Scientist: The target is a stress-response A/B barrel domain-containing protein from Methylococcaceae.

Its sequence is: MKRCYGGLVSLALLGGMGSAWAEPGQVHHVVVAWLKEPGSHSARSRYVEISRGLAKLPGVVSYSVGAAVPSPHALADDSYDVAVAAVFKDKKALEDYNANPAHRKAVDDMRPLVQKLVVYDFVE

The starting minibinder is: QSAKLKKQIEDAENELFFLYADRAQEIASIKYLEAKEEDDEEKQEKIAFFKQELIDTEQDIVDQEAELRELRAQ

Folding the sequences together gives this model.
Amino acid sequence: MKRCYGGLVSLALLGGMGSAWAEPGQVHHVVVAWLKEPGSHSARSRYVEISRGLAKLPGVVSYSVGAAVPSPHALADDSYDVAVAAVFKDKKALEDYNANPAHRKAVDDMRPLVQKLVVYDFVE
Amino acid sequence: QSAKLKKQIEDAENELFFLYADRAQEIASIKYLEAKEEDDEEKQEKIAFFKQELIDTEQDIVDQEAELRELRAQ
Repeated sequence: MKRCYGGLVSLALLGGMGSAWAEPGQVHHVVVAWLKEPGSHSARSRYVEISRGLAKLPGVVSYSVGAAVPSPHALADDSYDVAVAAVFKDKKALEDYNANPAHRKAVDDMRPLVQKLVVYDFVE
Repeated sequence: QSAKLKKQIEDAENELFFLYADRAQEIASIKYLEAKEEDDEEKQEKIAFFKQELIDTEQDIVDQEAELRELRAQ
């Protein structure tokens, strides 16, 4: 097996061709939430707990959830309580995630905690 | 009194926003699932789940729109 690859060394210079030009990039899914109890540690902890179940769903490449970082910078909005940053391989993976009943059940469990929610989806 | 009513209206508007977003997502999920080439039991169970969620969401919208209408009439 390895010796077969060594026999075509001249084509090894094309190795970057396939790996450097992949499909459209991963999809980033960002959720910013303001909770009905602003600043509540228990409400934020419950939101985070439910989020960790979402992190385990099929198609999730990475999933981070945490509290706002207080900031004096004028452009840094720190008025929210919790944010999620998730990554999916592509748009189809995100669509499969959204069409998963387990995802919907988690959203329903989160909903009583949430006053306002903003979602940003973007592609690399 | 006036501040309390204003808050009640804002809360109802916020709930309605979420209900409209839920309806849109449920419709999109059903269309997405129906377009998939596979036609197995898991796919059909997912479609049935979102169709029931859509029925429930439509009723919640009716109720919340009625509540908002009553609040605005006060």

Colleague: All structures and binding effects here are predictions, not measurements, and may be mistaken.

Scientist: What does Glu26→Thr do to the binder in the first trial?

Colleague: It is predicted to bind far worse. The binder's Glu26, on helix 1, forms a salt bridge with target Arg104, which short, neutral threonine cannot supply. That may be the cause, though the variant has no reliable placement on the target.

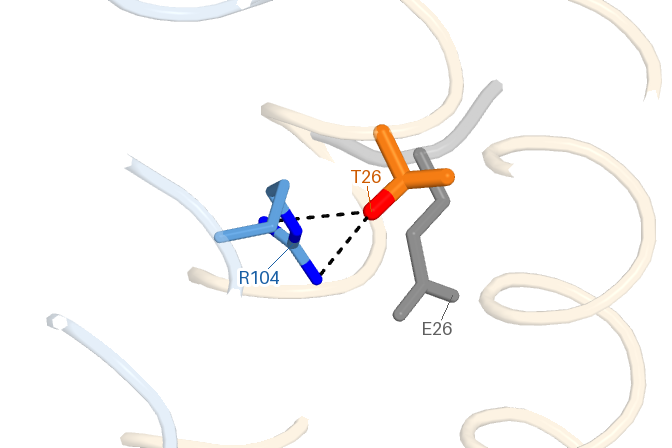
Glu26→Thr near target Arg104, with the old side chain gray, the new one orange and target residues blue. Dashes in these pictures mark polar contacts in a single prediction; the text goes by what most predictions agree on, which may be fewer bonds.

Scientist: Back on the starting design, what about Ser29→Tyr/Leu33→Tyr/Phe49→Asn?

Colleague: A large predicted loss. Binder Ser29 and Leu33 rest against target Ala99, while Phe49, on helix 2, covers target Pro101, Arg104 and Lys105. The tyrosines may crowd one patch while asparagine exposes the other, but the new geometry is uncertain and the effects are inseparable.

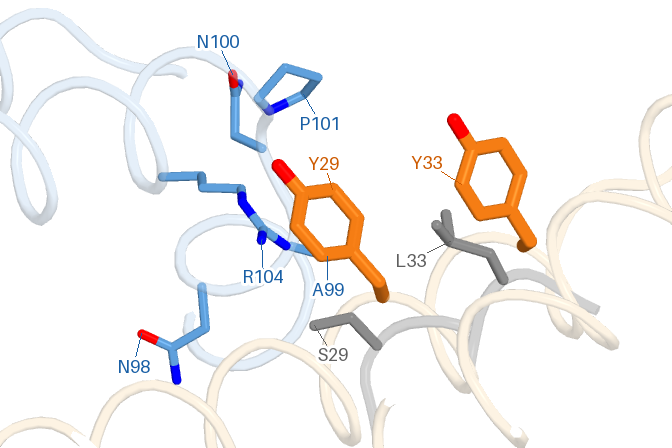
Ser29→Tyr/Leu33→Tyr near target Asn98, Ala99 and Pro101.

Scientist: And Ser29→Asn?

Colleague: This is predicted to bind better and becomes the current lead. Asparagine keeps serine's contact with target Ala99 and adds a hydrogen bond to the backbone of Asn98. Its slightly longer side chain apparently reaches a partner that serine misses.

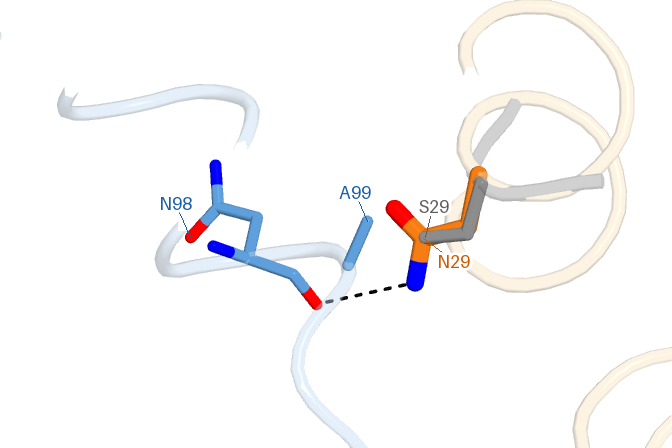
Ser29→Asn beside target Asn98 and Ala99.

Scientist: How does Gln25→Arg fare?

Colleague: The calculation strongly disfavors it. Gln25, on binder helix 1, only grazes target Asn98, so lost contacts explain little. A long cation may be unwelcome near target Arg104, but there is no dependable model of the complex to confirm that.

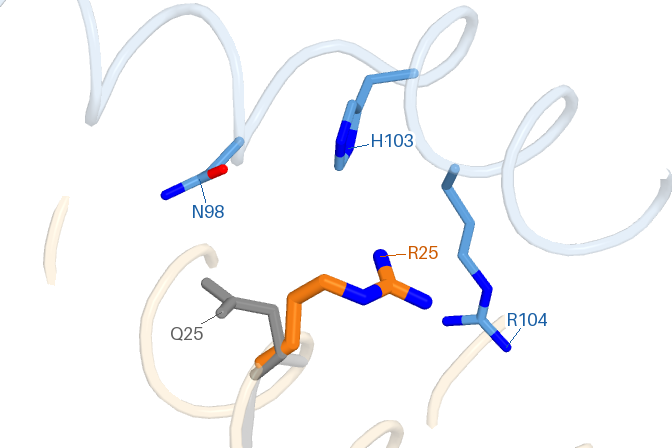
Gln25→Arg laid onto the earlier design's pose, near target Asn98, His103 and Arg104.

Scientist: What comes of Lys46→Ala?

Colleague: A predicted gain, so Ala46 joins Asn29 in the current lead. Both lysine and alanine touch target Pro101 from helix 2, leaving the gain unexplained by contacts. Removing positive charge near the target's Arg104 and Lys105 might help, as might alanine's preference for helices.

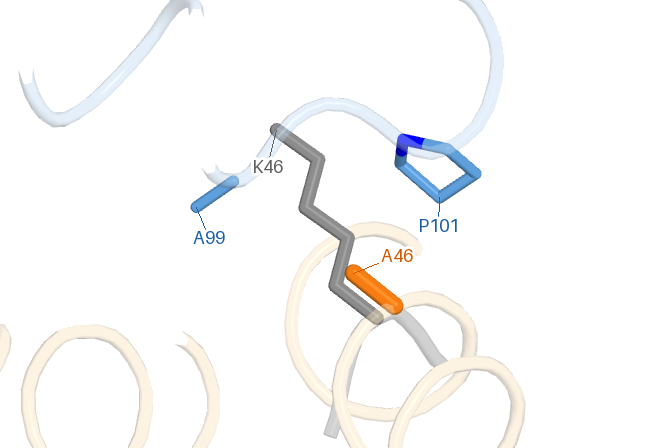
Lys46→Ala beside target Ala99 and Pro101.

Scientist: What about Phe18→Thr?

Colleague: It is predicted to destabilize the complex greatly. The ring of binder Phe18 extends from helix 1 to target Arg111 and the strand residues Gln115 and Leu117. Threonine is probably too small to span that surface, although where this variant sits is unclear.

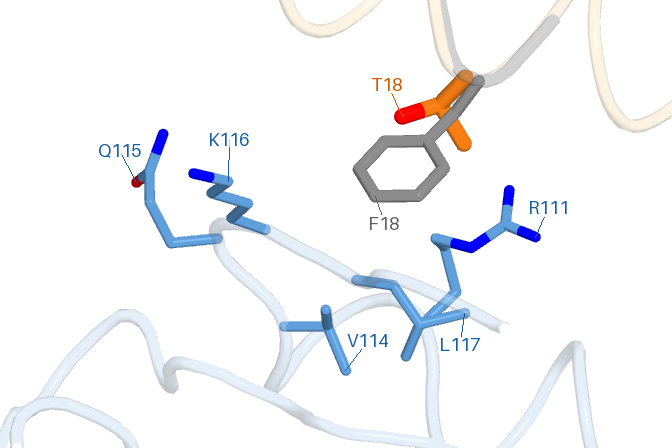
Phe18→Thr laid onto the earlier design's pose, near target Arg111, Gln115 and Leu117.

Scientist: And Asp22→Ser/Ala46→Leu/Phe49→Glu?

Colleague: That combination is predicted to bind much worse. Binder Asp22 pairs with target Arg104 and Arg111, and Ala46 and Phe49 both meet target Pro101. Losing an acid and a ring could each hurt, as could leucine's bulk, but no trustworthy arrangement emerges.

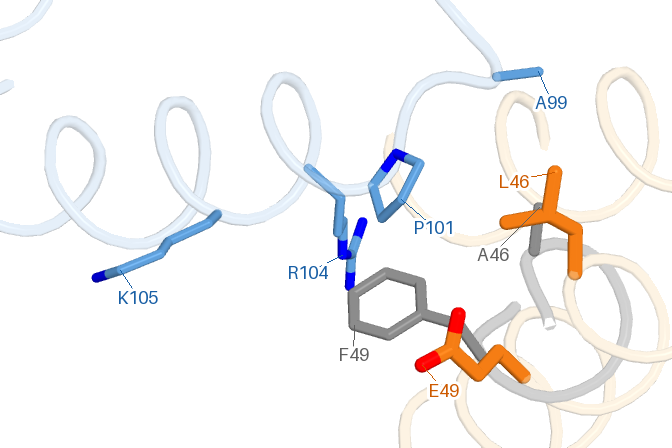
Ala46→Leu/Phe49→Glu near target Pro101, Arg104 and Lys105.

Scientist: What does Leu33→Val do?

Colleague: It gives a predicted loss. Leucine lies against target Ala99, whereas the shorter valine hardly reaches it. Binder Phe50 also loses target Asn100, and added contacts from binder Asp22 and Glu26 to target Arg104 seemingly fail to compensate.

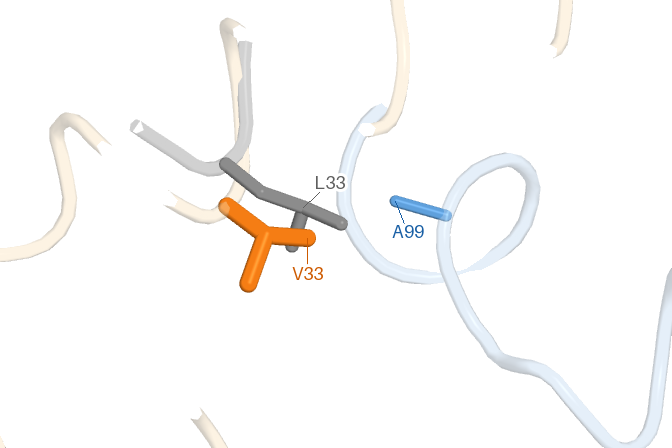
Leu33→Val beside target Ala99.

Scientist: How about Phe49→Met?

Colleague: The calculation disfavors it. Methionine retains target Pro101 but gives up Arg104 and Lys105, suggesting that a broad ring suits this surface. Although binder Glu53 gains contact with target Arg104, binder Asp22 loses its salt bridge there, and Phe50 loses target Asn100 and Pro101.

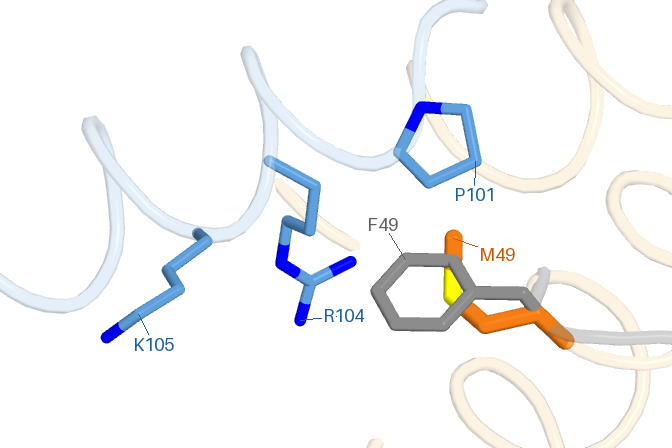
Phe49→Met beside target Pro101, Arg104 and Lys105.

Scientist: What happens with Glu26→Asp/Asn29→Val/Glu34→Lys?

Colleague: It is predicted to bind worse. Binder Asp26 preserves the salt bridge to target Arg104, and position 34 has no lasting contact either way. Valine still meets target Ala99 but cannot make the hydrogen bond to Asn98, a plausible cause that this trial does not isolate.

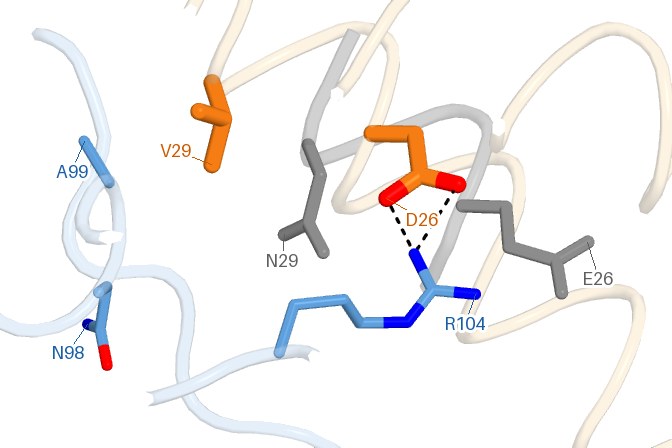
Glu26→Asp/Asn29→Val near target Asn98, Ala99 and Arg104.

Scientist: And Asp22→Asn/Tyr32→Arg/Ala46→Asp?

Colleague: The predicted loss is large. Binder Tyr32 lies across target Glu95, Asp96 and Ala99 and hydrogen-bonds to Asp96. The substitutions remove that ring, neutralize the partner of target Arg104 and Arg111, and put charge where alanine met target Pro101. Any could matter, since the new contacts are unresolved.

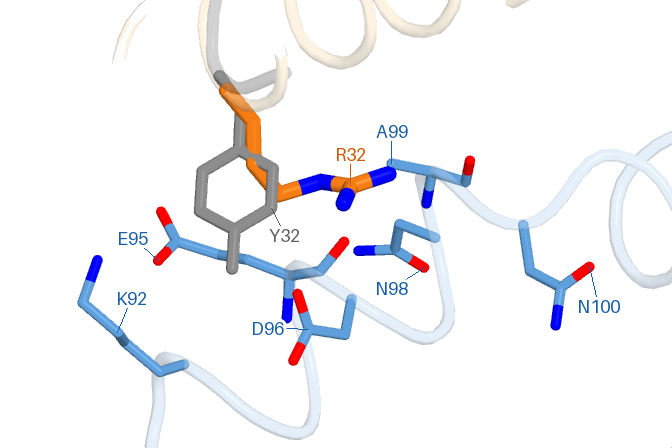
Tyr32→Arg laid onto the earlier design's pose, near target Glu95, Asp96 and Ala99.

Scientist: How does Phe18→Met/Glu26→Met/Asn29→Gly compare?

Colleague: It is predicted to destabilize the complex. Binder Met18 keeps target Arg111 and Leu117 but loses Gln115. Met26 touches target Arg104 without a salt bridge, and Gly29 drops the bond to target Asn98 and only skims Ala99. Each may contribute.

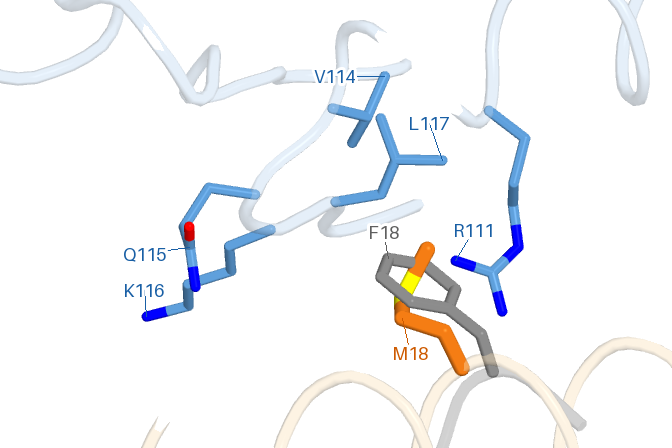
Phe18→Met beside target Arg111, Gln115 and Leu117.

Scientist: What about Gln25→Ser/Leu33→Met/Glu53→Asp?

Colleague: Predicted binding is far worse. Serine loses only a glancing contact with target Asn98, and methionine still meets Ala99. On binder helix 2, Asp53 keeps both the salt bridge to target Arg104 and the proximity to negatively charged Asp108. These contacts do not explain so large a loss.

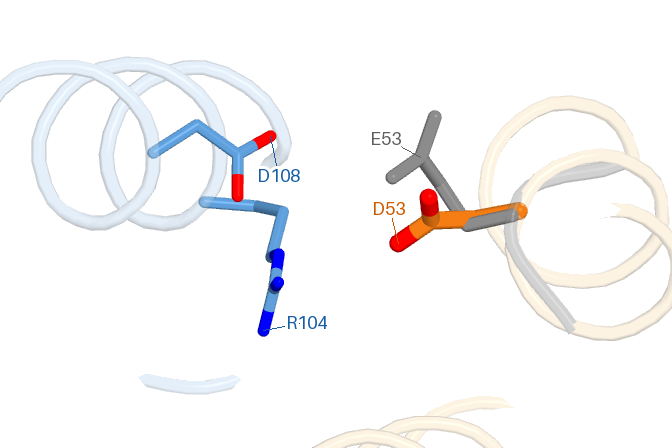
Glu53→Asp near target Arg104 and Asp108.

Scientist: And Asn29→Ser?

Colleague: The reversal is disfavored by the calculation. Contact with target Ala99 survives and Arg104 gains some packing, but the bond to the Asn98 backbone disappears. That supports the hydrogen bond as the source of asparagine's advantage.

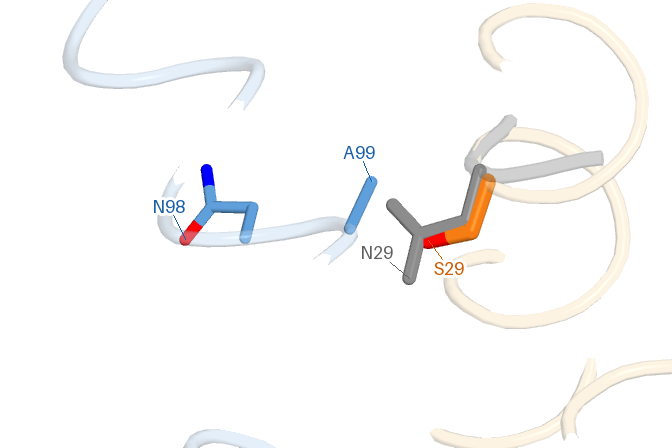
Asn29→Ser beside target Asn98 and Ala99.

Scientist: What does Gln1→Met/Glu26→Asp/Glu53→Ala do?

Colleague: It is predicted to stabilize the complex, and all three substitutions enter the current lead. Binder position 1 makes no steady contact before or after, and Asp26 maintains the salt bridge to target Arg104. Ala53 gives up its bridge to that arginine but removes a negative charge beside target Asp108.

Nearby, binder Thr57 gains a hydrogen bond to target Arg104, while binder Asp22 loses its bridge there and now lies near target Asp108. Less repulsion at position 53 may help, but no single substitution can take the credit.

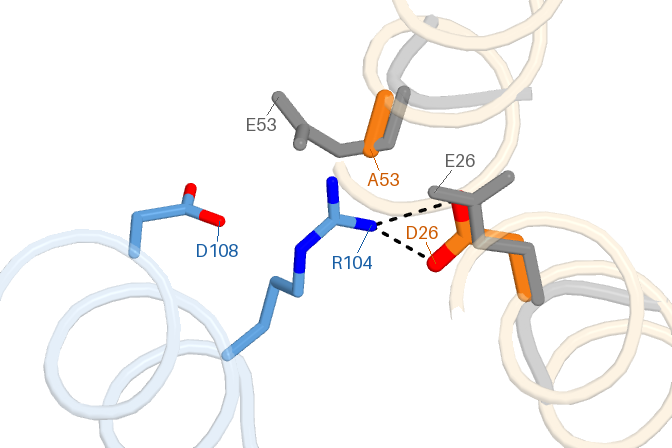
Glu26→Asp/Glu53→Ala near target Arg104 and Asp108.

Scientist: How about Phe18→Trp/Asp26→Asn/Phe50→Ile?

Colleague: A large predicted loss. Tryptophan hydrogen-bonds to the target's Gln115 backbone but leaves Arg111 and Val114. Asparagine trades the salt bridge to target Arg104 for a hydrogen bond and packing. Binder Phe50 spans target Ala99, Asn100, Pro101 and Arg104, whereas isoleucine merely brushes Ala99. The lost coverage and charge probably outweigh the new bonds.

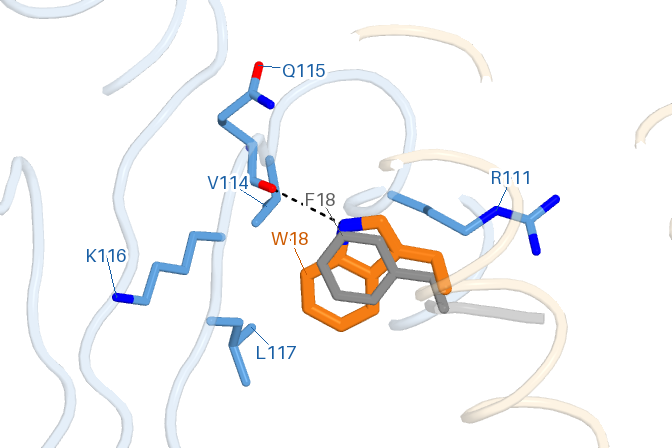
Phe18→Trp beside target Arg111, Val114, Gln115, Lys116 and Leu117.

Scientist: And Phe50→Leu alone?

Colleague: Predicted binding is about unchanged, and the current lead keeps phenylalanine. Leucine touches only target Arg104, so the ring's additional contacts with Ala99, Asn100 and Pro101 appear dispensable.

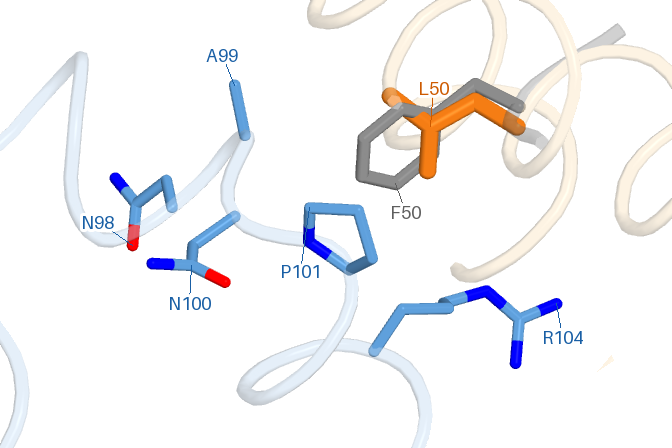
Phe50→Leu near target Ala99, Asn100, Pro101 and Arg104.

Scientist: What comes of Asn14→Asp/Tyr32→Phe/Leu33→Gly?

Colleague: The calculation strongly disfavors it. Binder Asn14 hydrogen-bonds to the backbone of target Gln115, and aspartate still bonds to that residue. Phe32 retains the ring contacts but lacks the hydroxyl for target Asp96. Gly33 loses target Ala99 and may loosen the binder's helix. Their shares of the loss are unknown.

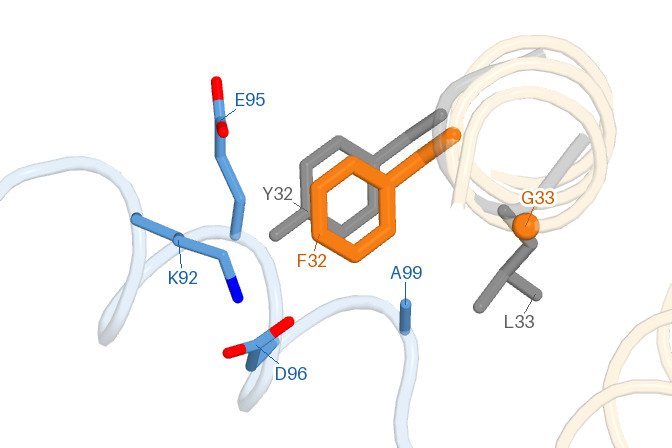
Tyr32→Phe/Leu33→Gly near target Glu95, Asp96 and Ala99.

Scientist: What about Phe18→Tyr?

Colleague: It is predicted to bind far worse. Tyrosine gains a hydrogen bond to the target's Leu117 backbone, but packing that covered Arg111 and Val114 through Leu117 shrinks to Lys116. Accommodating the hydroxyl seems to shift the ring out of place.

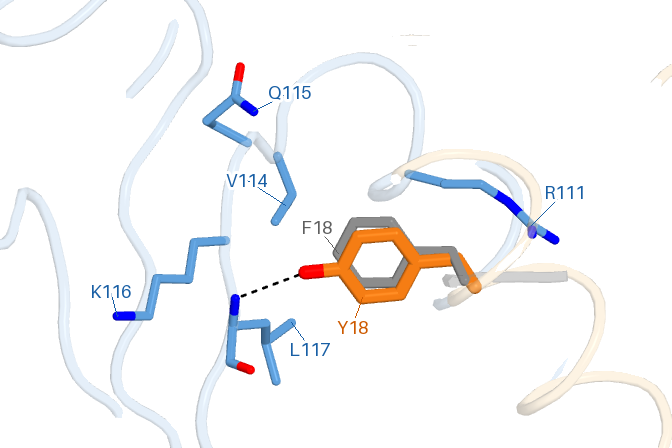
Phe18→Tyr beside target Arg111, Val114, Gln115, Lys116 and Leu117.

Scientist: Which design comes out best overall?

Colleague: The one carrying Gln1→Met/Glu26→Asp/Ser29→Asn/Lys46→Ala/Glu53→Ala. It is predicted to bind far better than the start, with a confidently modelled interface.

Its sequence is: MSAKLKKQIEDAENELFFLYADRAQDIANIKYLEAKEEDDEEKQEAIAFFKQALIDTEQDIVDQEAELRELRAQ

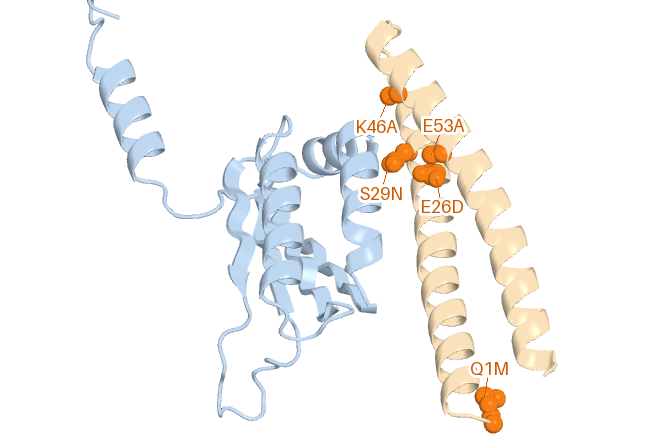
The whole final complex, with the target pale blue, the binder pale orange and side chains that differ from the start as orange spheres.

Scientist: So what does this target want from a binder?

Colleague: On binder helix 1, the predictions favor Phe18 against the target patch from Arg111 to Leu117, with acids at 22 and 26 facing target Arg111 and Arg104. They favor Asn29 for reaching the target's Asn98 backbone and Leu33 for reaching Ala99. Binder Asn14 and Tyr32 supply hydrogen bonds to target Gln115 and Asp96, though they, like Asp22, are never changed alone.

On helix 2, they favor a small Ala46 and an aromatic Phe49 over target Pro101, and accept phenylalanine or leucine at 50. Alanine at 53, in place of an acid near target Asp108, is favored only as part of a combination.

They argue against threonine or tyrosine at binder position 18, arginine at 25, threonine at 26, a shortened side chain at 33 and losing the ring at 49. An added hydrogen bond appears most useful when the existing packing survives.